User: My target is the urease accessory protein UreE from Thiothrix: MLKIERILDKSSVLPRQPYLSLTLPHERRIISRQRVTLDDGSDAGLFLPRGSNLQHGDVLQGASGELIRVQAAAETVSTLYCDDPLLLARACYHLGNRHVPLQIAPGLIRYQHDHVLDEMLHGMGLHVVVEQAPFEPEAGAYAGGHSHSHEHSHAHGHGHSHDY

My starting design is an 85-residue minibinder: QKLSPEDRAELRKALQEMLRELEEEGLKDSKAYRRVKDFYNRNGDDDLDDDEIFEDLEEVAVIARRFGLGDLVEIFDRLLDILEQ

In silico complex, binder last:
Amino acid sequence: MLKIERILDKSSVLPRQPYLSLTLPHERRIISRQRVTLDDGSDAGLFLPRGSNLQHGDVLQGASGELIRVQAAAETVSTLYCDDPLLLARACYHLGNRHVPLQIAPGLIRYQHDHVLDEMLHGMGLHVVVEQAPFEPEAGAYAGGHSHSHEHSHAHGHGHSHDY
Amino acid sequence: QKLSPEDRAELRKALQEMLRELEEEGLKDSKAYRRVKDFYNRNGDDDLDDDEIFEDLEEVAVIARRFGLGDLVEIFDRLLDILEQ
């Protein structure tokens, strides 16, 4: 079984060699240790640093120097297509209050399909499309893990979470 | 198994507390709540192996960080450390 232990820096000079591919949805890309099936059907194990968040285009390295390209799988998402920046901002505010992981881009926001969230936006007069697409939500402000000594959480439960 | 019965009891108690925190925020119908609830229910059966516990616990720890639940994150991280030994 191939053992994948490293995420290569974006600045790394990559050799010209065959790449293996690993296609995963978002919920699998945030798990640092798991068994996976590569796109060629072979088995592999992820043994990445805890707190890893794999993104589309990341290159991983196996224990014997194998190179693996990560791809974001298409998955069932809800997308709000809207050209009005104020309406997009309002949608982000309300979804953010629910701590929803969001993909944000000009003219759209996207979240993993959730009928309850779709109905909330519908009640605001916004139309959401359910579709298959890669899901790459915004990283939290302190992405990459965090020390217990810097948490400012209190029992008030407002949008003071640093994970947004 | 690497988690002692005491560690498993602490995990169950922490998951219960997390469910209460999410419910107090009005999030009982959220995907986050369902994910934590599913793990809580499966963990009560004592049938999960260490790898299954690790996968679920790592995801739940991500959720706890997202909601700023620092005391729970500390518990989950310590249990994850035990599972990595």

How does it sit on the target?

Advisor: Every structure and outcome here is computed, and none comes from measurement. The binder leans mainly on its third and fourth helices. From helix 3, Phe54 rests on target Arg33, while Glu58 lies against target Ile31 and Ser32 and hydrogen-bonds to that serine. Binder Arg66 and Phe67 meet target His99, with Arg66 also reaching target Pro101.

From helix 4, Leu80, Asp81 and Glu84 gather around target Arg50, the two acids forming salt bridges, and Glu84 also pairs with target Arg33. Elsewhere, binder Leu27 touches target Arg98, and binder Arg34 pairs with target Asp114.

User: Is there any binding penalty from Phe54Tyr?

Advisor: None; it is a predicted bonus, and this candidate becomes the parent, the design that further changes build on. Either ring, on helix 3, lies against target Arg33. The binder shifts, however, bringing its Lys31 against target Gln112 and its Asp77 into a salt bridge with target Arg50. The benefit may come from that repositioning more than from the added hydroxyl itself.

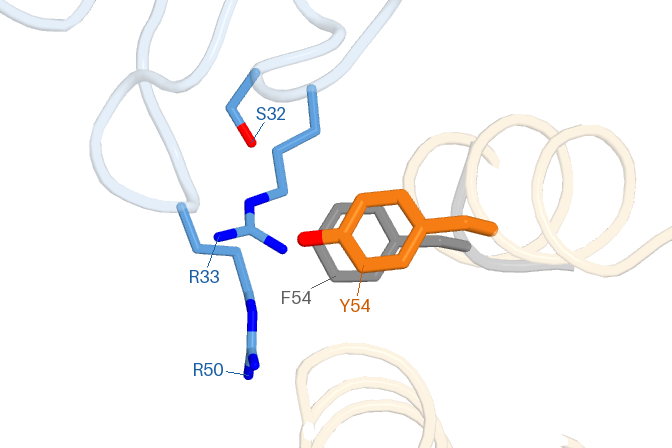
Phe54Tyr, with the old side chain gray, the new one orange, and target Ser32, Arg33 and Arg50 blue. Only one of the repeated predictions is pictured each time, with dashes for its possible hydrogen bonds; the description keeps to bonds found in a majority of the models.

User: Would Arg35Asn with Glu84Trp hurt how this binder sticks to the target?

Advisor: Yes, it is predicted to hurt badly. In the parent, Arg35 on helix 2 forms a salt bridge with target Glu27, and Glu84 on helix 4 forms one with target Arg50. The candidate cannot be placed reliably on the target. Removing both charges is a plausible cause, though the two changes cannot be weighed separately.

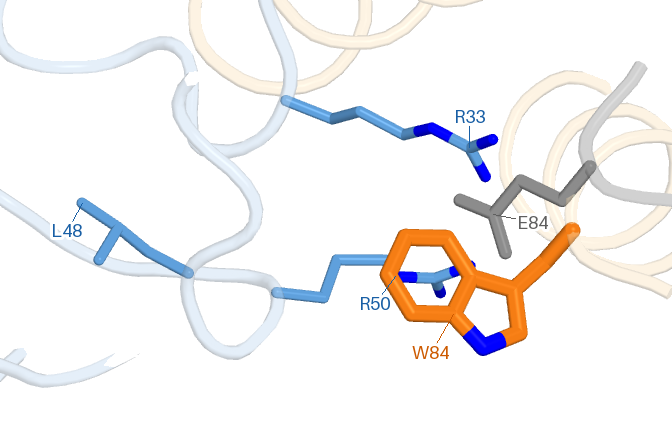
Glu84Trp beside target Arg33, Leu48 and Arg50.

User: True or false: the candidate with Lys31Arg and Glu74Arg would outperform the parent in binding.

Advisor: True, it is expected to, and both changes carry forward. On helix 2, Lys31 touches target Gln112 and hydrogen-bonds to the backbone of target His113. In a shifted pose, Arg31 still touches that glutamine and forms a salt bridge with target Glu27. Binder position 74, on helix 4, has no lasting contact either way, so Arg31 seems the likelier contributor, although neither change appears alone.

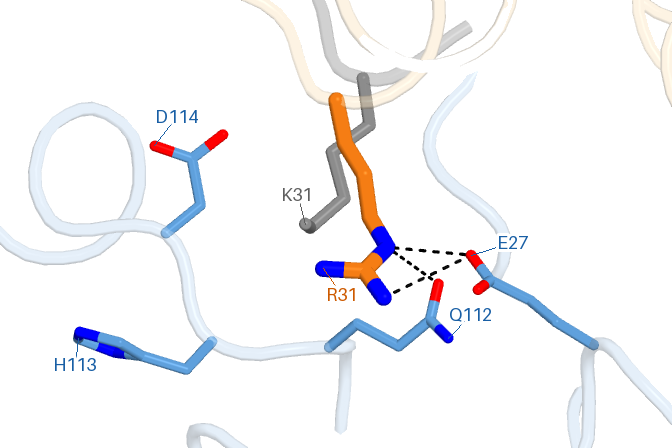
Lys31Arg among target Glu27, Gln112, His113 and Asp114.

User: Would ordering Val62Asp give me a better binder than I have now?

Advisor: No, a far worse one, by prediction. Val62 on helix 3 sits against target Ile30, whereas aspartate only grazes it and the binder moves. A carboxylate probably pays heavily for shedding water beside a hydrocarbon side chain that offers it no polar partner.

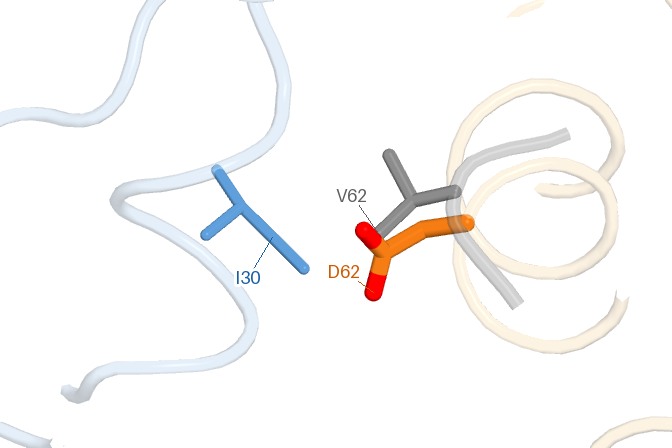
Val62Asp next to target Ile30.

User: Does Asp51Glu make this a better binder?

Advisor: No, predicted binding is about the same, so the parent stays. Asp51 on helix 3 makes no consistent contact, while the longer glutamate reaches target Arg35 and forms a salt bridge. The attraction may only just repay the cost of ordering and desolvating flexible side chains.

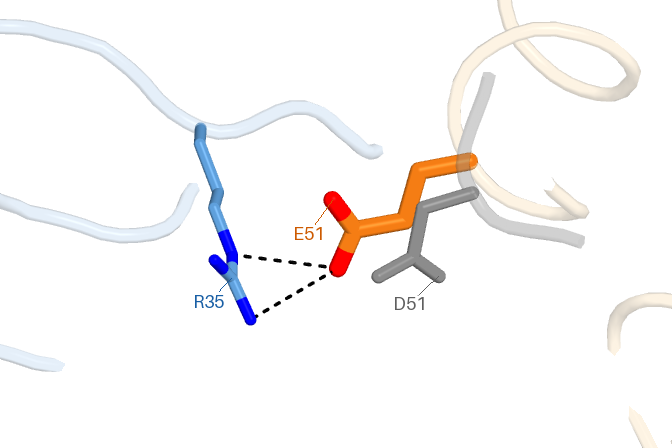
Asp51Glu with target Arg35.

User: Any binding penalty from Val73Asn together with Asp77Ala?

Advisor: Yes, a large predicted penalty. Both are on helix 4. Alanine gives up the salt bridge from binder Asp77 to target Arg50, scarcely reaching that residue, and the pose moves. Binder position 73 has no regular contact before or after, but asparagine could disturb the helix or its packing. Either change, or both, might be responsible.

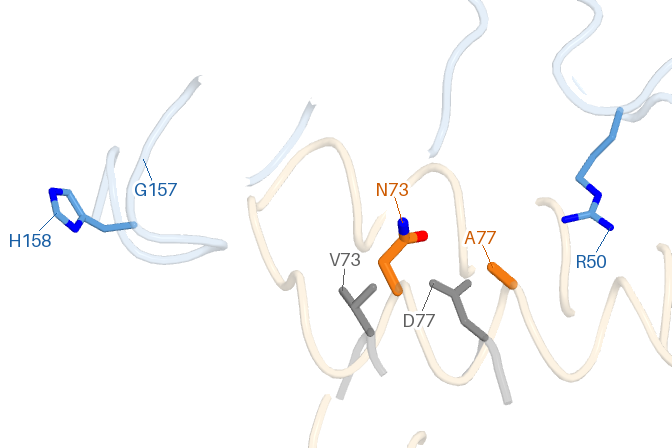
Asp77Ala and Val73Asn with target Arg50, Gly157 and His158.

User: Would Tyr54Phe plus Asp77Arg weaken the binder's hold?

Advisor: Yes, severely, according to the prediction, which finds no dependable pose. The parent's Tyr54 on helix 3 rests on target Arg33, and its Asp77 on helix 4 pairs with target Arg50. The first change undoes an earlier gain, and the second puts a positive charge where it could repel that target arginine, probably compounding the loss.

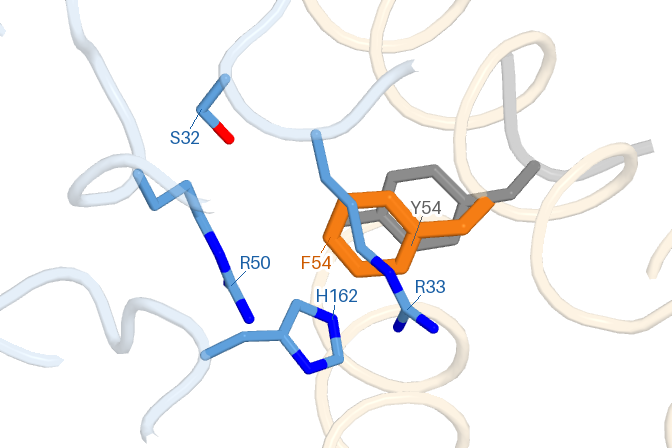
Tyr54Phe near target Ser32, Arg33, Arg50 and His162.

User: True or false: Arg65Asn with Leu80Tyr would bind better than the parent.

Advisor: False, it is predicted to fall far short. In the parent, Arg65 on helix 3 has no stable contact, while Leu80 on helix 4 lies against target Arg50. Tyrosine might crowd that site, or asparagine might weaken helix 3, but the candidate's placement is too uncertain to tell.

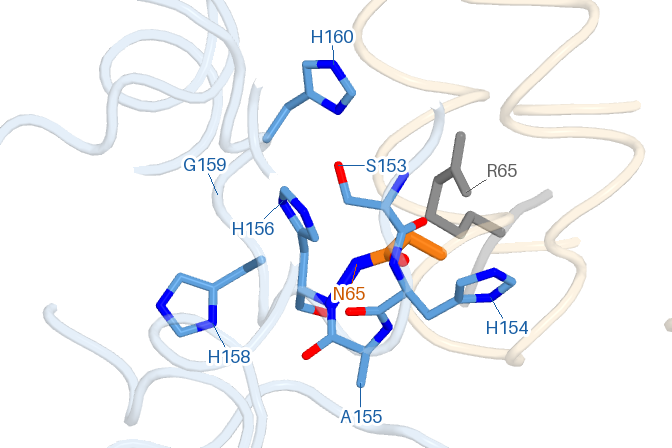
Arg65Asn with target residues including His154, His156, His158 and His160.

User: Would ordering Ala9Gly get me a better binder?

Advisor: No, an equivalent one is expected, and the change is not kept. The position is on helix 1, and neither residue engages the target. Glycine generally destabilizes helices, but no cost to modelled binding is evident here.

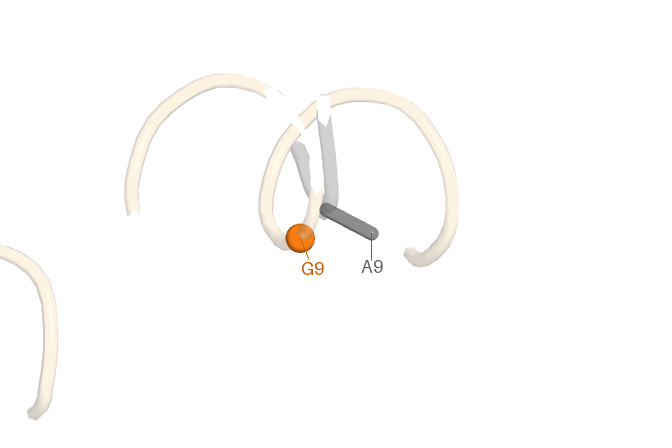
Ala9Gly, with no target residue near enough to draw.

User: Does Arg31Tyr improve the binder?

Advisor: No, it makes a worse one in the prediction. Arg31 on helix 2 pairs with target Glu27 and touches target Gln112. Tyrosine only brushes the glutamate, loses the glutamine, and comes with a shifted pose. A rigid, neutral ring seems less suited to this polar patch than a long, positive side chain.

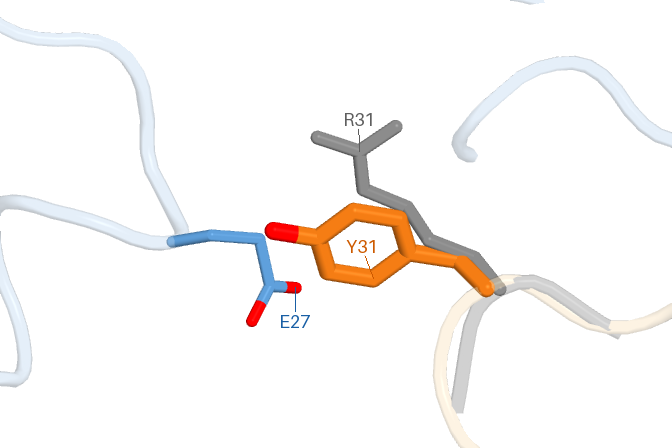
Arg31Tyr by target Glu27, with the old binder laid onto the new pose.

User: Is there a binding penalty from Glu84Gln?

Advisor: Yes, a heavy one is predicted. Glu84 on helix 4 forms a salt bridge with target Arg50, and with glutamine no convincing bound arrangement emerges. Since this single change keeps nearly the same size and shape, the negative charge is very likely what matters.

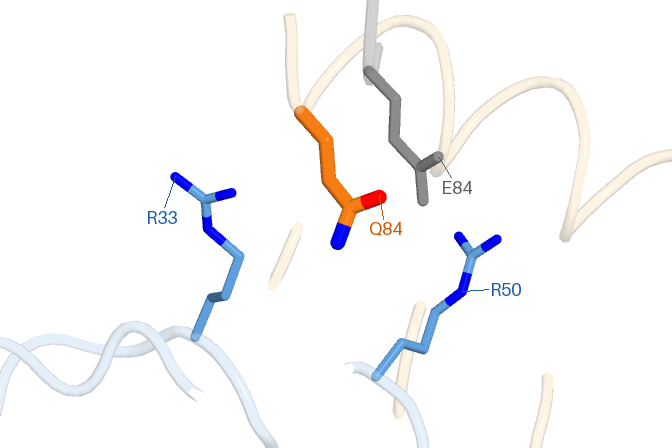
Glu84Gln beside target Arg33 and Arg50.

User: Would Arg65Ile hurt how the binder sticks?

Advisor: No, it is predicted to have no real effect, and the parent stands. Neither residue at this helix 3 position holds a steady contact. The salt bridge from binder Asp77 to target Arg50 does disappear, which suggests that this particular pairing is dispensable and may not explain the earlier losses involving Asp77.

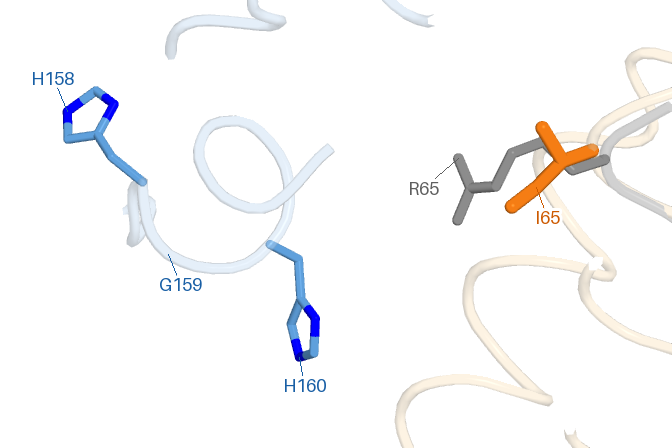
Arg65Ile near target His158, Gly159 and His160.

User: True or false: the candidate with Arg35Glu and Glu55Ser would outperform the parent.

Advisor: False, it is expected to underperform. On helix 2, Arg35Glu turns a salt bridge with target Glu27 into a meeting of negative charges. On helix 3, Glu55 pairs with target Arg28 and lies against target Ile31 and Gln34, whereas serine only skims target Ile31 and Arg33. The pose shifts and binder Arg34 gains a salt bridge with target Asp114, apparently too little compensation. Repulsion and lost contact could both contribute.

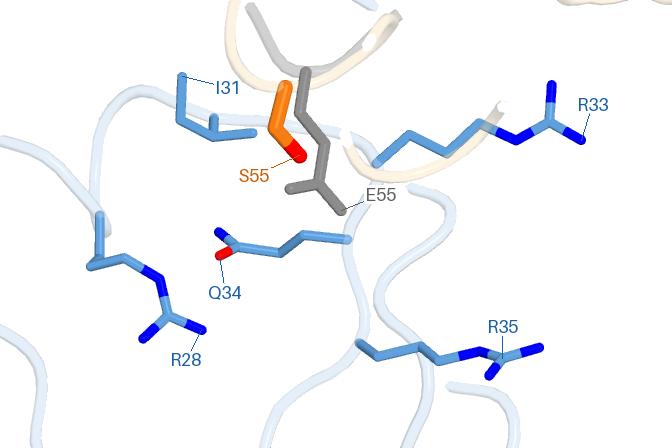
Glu55Ser among target Arg28, Ile31, Arg33, Gln34 and Arg35.

User: Would ordering Glu59Ile give me a better binder than the parent?

Advisor: Yes, a far better one by prediction, and it becomes the new parent. Glu59 on helix 3 holds its negative charge close to target Glu27. Isoleucine instead nestles against target Glu27 and Ile31, probably both relieving repulsion and adding nonpolar contact. Meanwhile, binder Arg31 trades its salt bridge with target Glu27 for a hydrogen bond to the backbone of target His113 and contact with target Asp114.

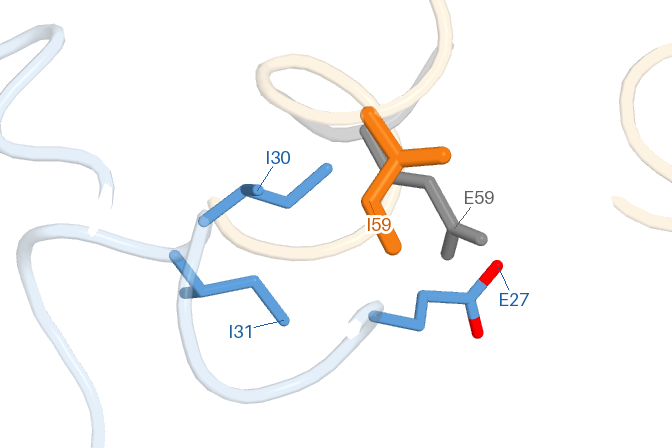
Glu59Ile with target Glu27, Ile30 and Ile31.

User: Does Phe39Val make it a better binder?

Advisor: No, its computed binding is worse. Neither residue at this helix 2 position has a persistent target contact, yet binder Arg31 lets go of target His113 and Asp114, and binder Ile59 leaves target Glu27. Binder Glu58 does gain a hydrogen bond to the backbone of target Arg33. The larger ring may support the helices from within, holding the contact residues in place.

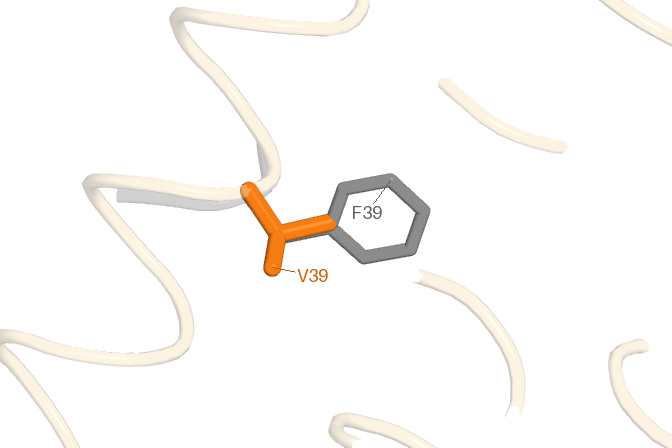
Phe39Val, with no target residue within drawing distance.

User: Any binding penalty from Asp51Glu on this parent?

Advisor: None is predicted, and no bonus either, so Asp51 stays. Glutamate again reaches from helix 3 to form a salt bridge with target Arg35, which aspartate does not engage. On both parents, then, an extra contact brings no clear modelled benefit.

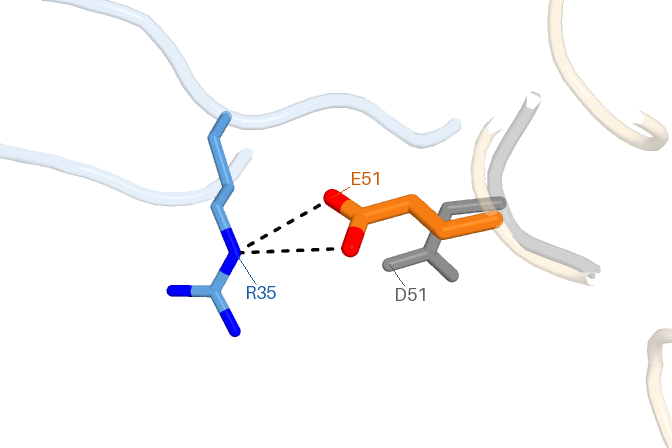
Asp51Glu alongside target Arg35.

User: Would Glu58Lys with Glu84Lys hurt binding?

Advisor: Yes, it is predicted to hurt greatly, leaving no trustworthy pose. The parent's Glu58 on helix 3 sits against target Ile31 and Ser32, hydrogen-bonding to the serine's side chain and backbone. Its Glu84 on helix 4 touches target Arg33 and pairs with target Arg50. Lysines probably forfeit those bonds and face repulsion from the arginines. Since neutralizing Glu84 alone is already so costly, the share due to Glu58Lys is unknown.

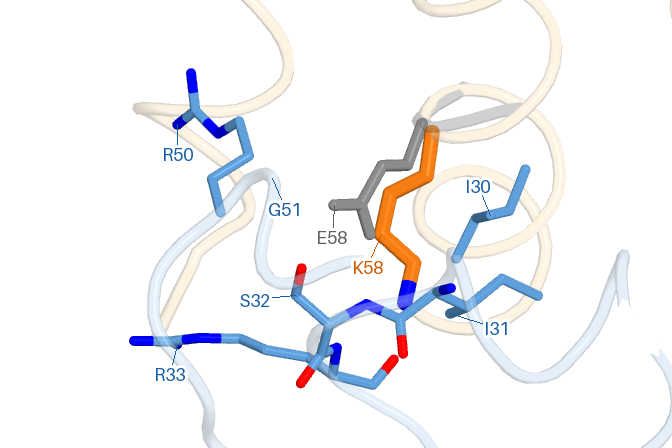
Glu58Lys laid onto the earlier design's pose, with target residues including Ile31, Ser32, Arg33 and Arg50.

User: True or false: Leu80His would outperform the parent in binding.

Advisor: False, it is predicted to underperform. Both side chains reach from helix 4 to lie against target Arg50, so the contacts do not explain the loss. Leucine may simply suit the arginine's hydrocarbon stem, or its own helix, better than the more polar histidine does.

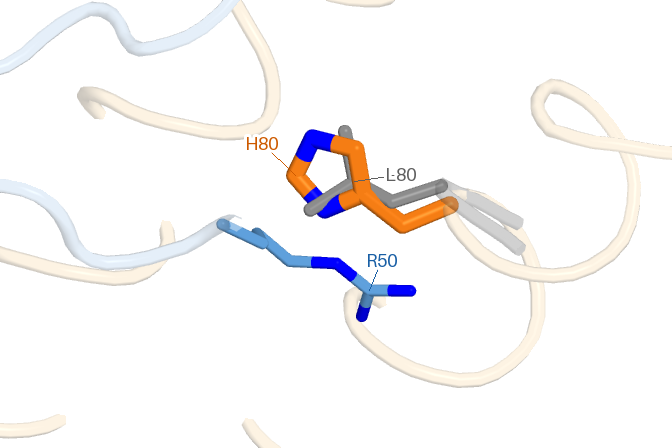
Leu80His next to target Arg50.

User: Which design comes out best overall?

Advisor: The one carrying Lys31Arg, Phe54Tyr, Glu59Ile and Glu74Arg. Its predicted binding is far better than the starting design's, and its interface is modelled with confidence.

Its sequence is: QKLSPEDRAELRKALQEMLRELEEEGLKDSRAYRRVKDFYNRNGDDDLDDDEIYEDLEIVAVIARRFGLGDLVRIFDRLLDILEQ

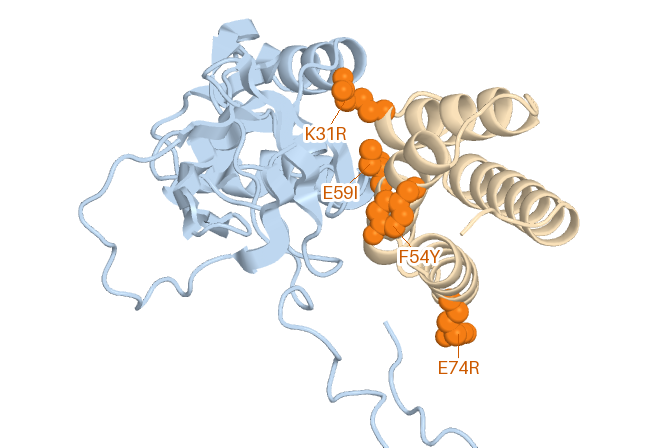
The whole final complex, with the target pale blue, the binder pale orange, and side chains that differ from the start as orange spheres.

User: What does this target want from a binder?

Advisor: The predictions favor an acidic face on helix 4 around target Arg50. The charge of binder Glu84 has the clearest support, with Asp77 and Asp81 alongside it and leucine preferred to histidine at position 80. On helix 3, they favor nonpolar Ile59 and Val62 against target Ile31 and Ile30, and tyrosine over phenylalanine at position 54, against target Arg33. Binder Glu55 and Glu58 also line this stretch, though they are changed only alongside other residues. The contacts of binder Arg66 and Phe67 with target His99 are present at the start and the end, but go untested.

On helix 2, the predictions favor long, positive side chains: Arg31 by target Gln112, His113 and Asp114, and, less certainly, Arg35 opposite target Glu27. They also favor keeping binder Phe39, even without a target contact. They argue against acids at binder positions 59 and 62, tyrosine at 31, and removing the negative charge at 84.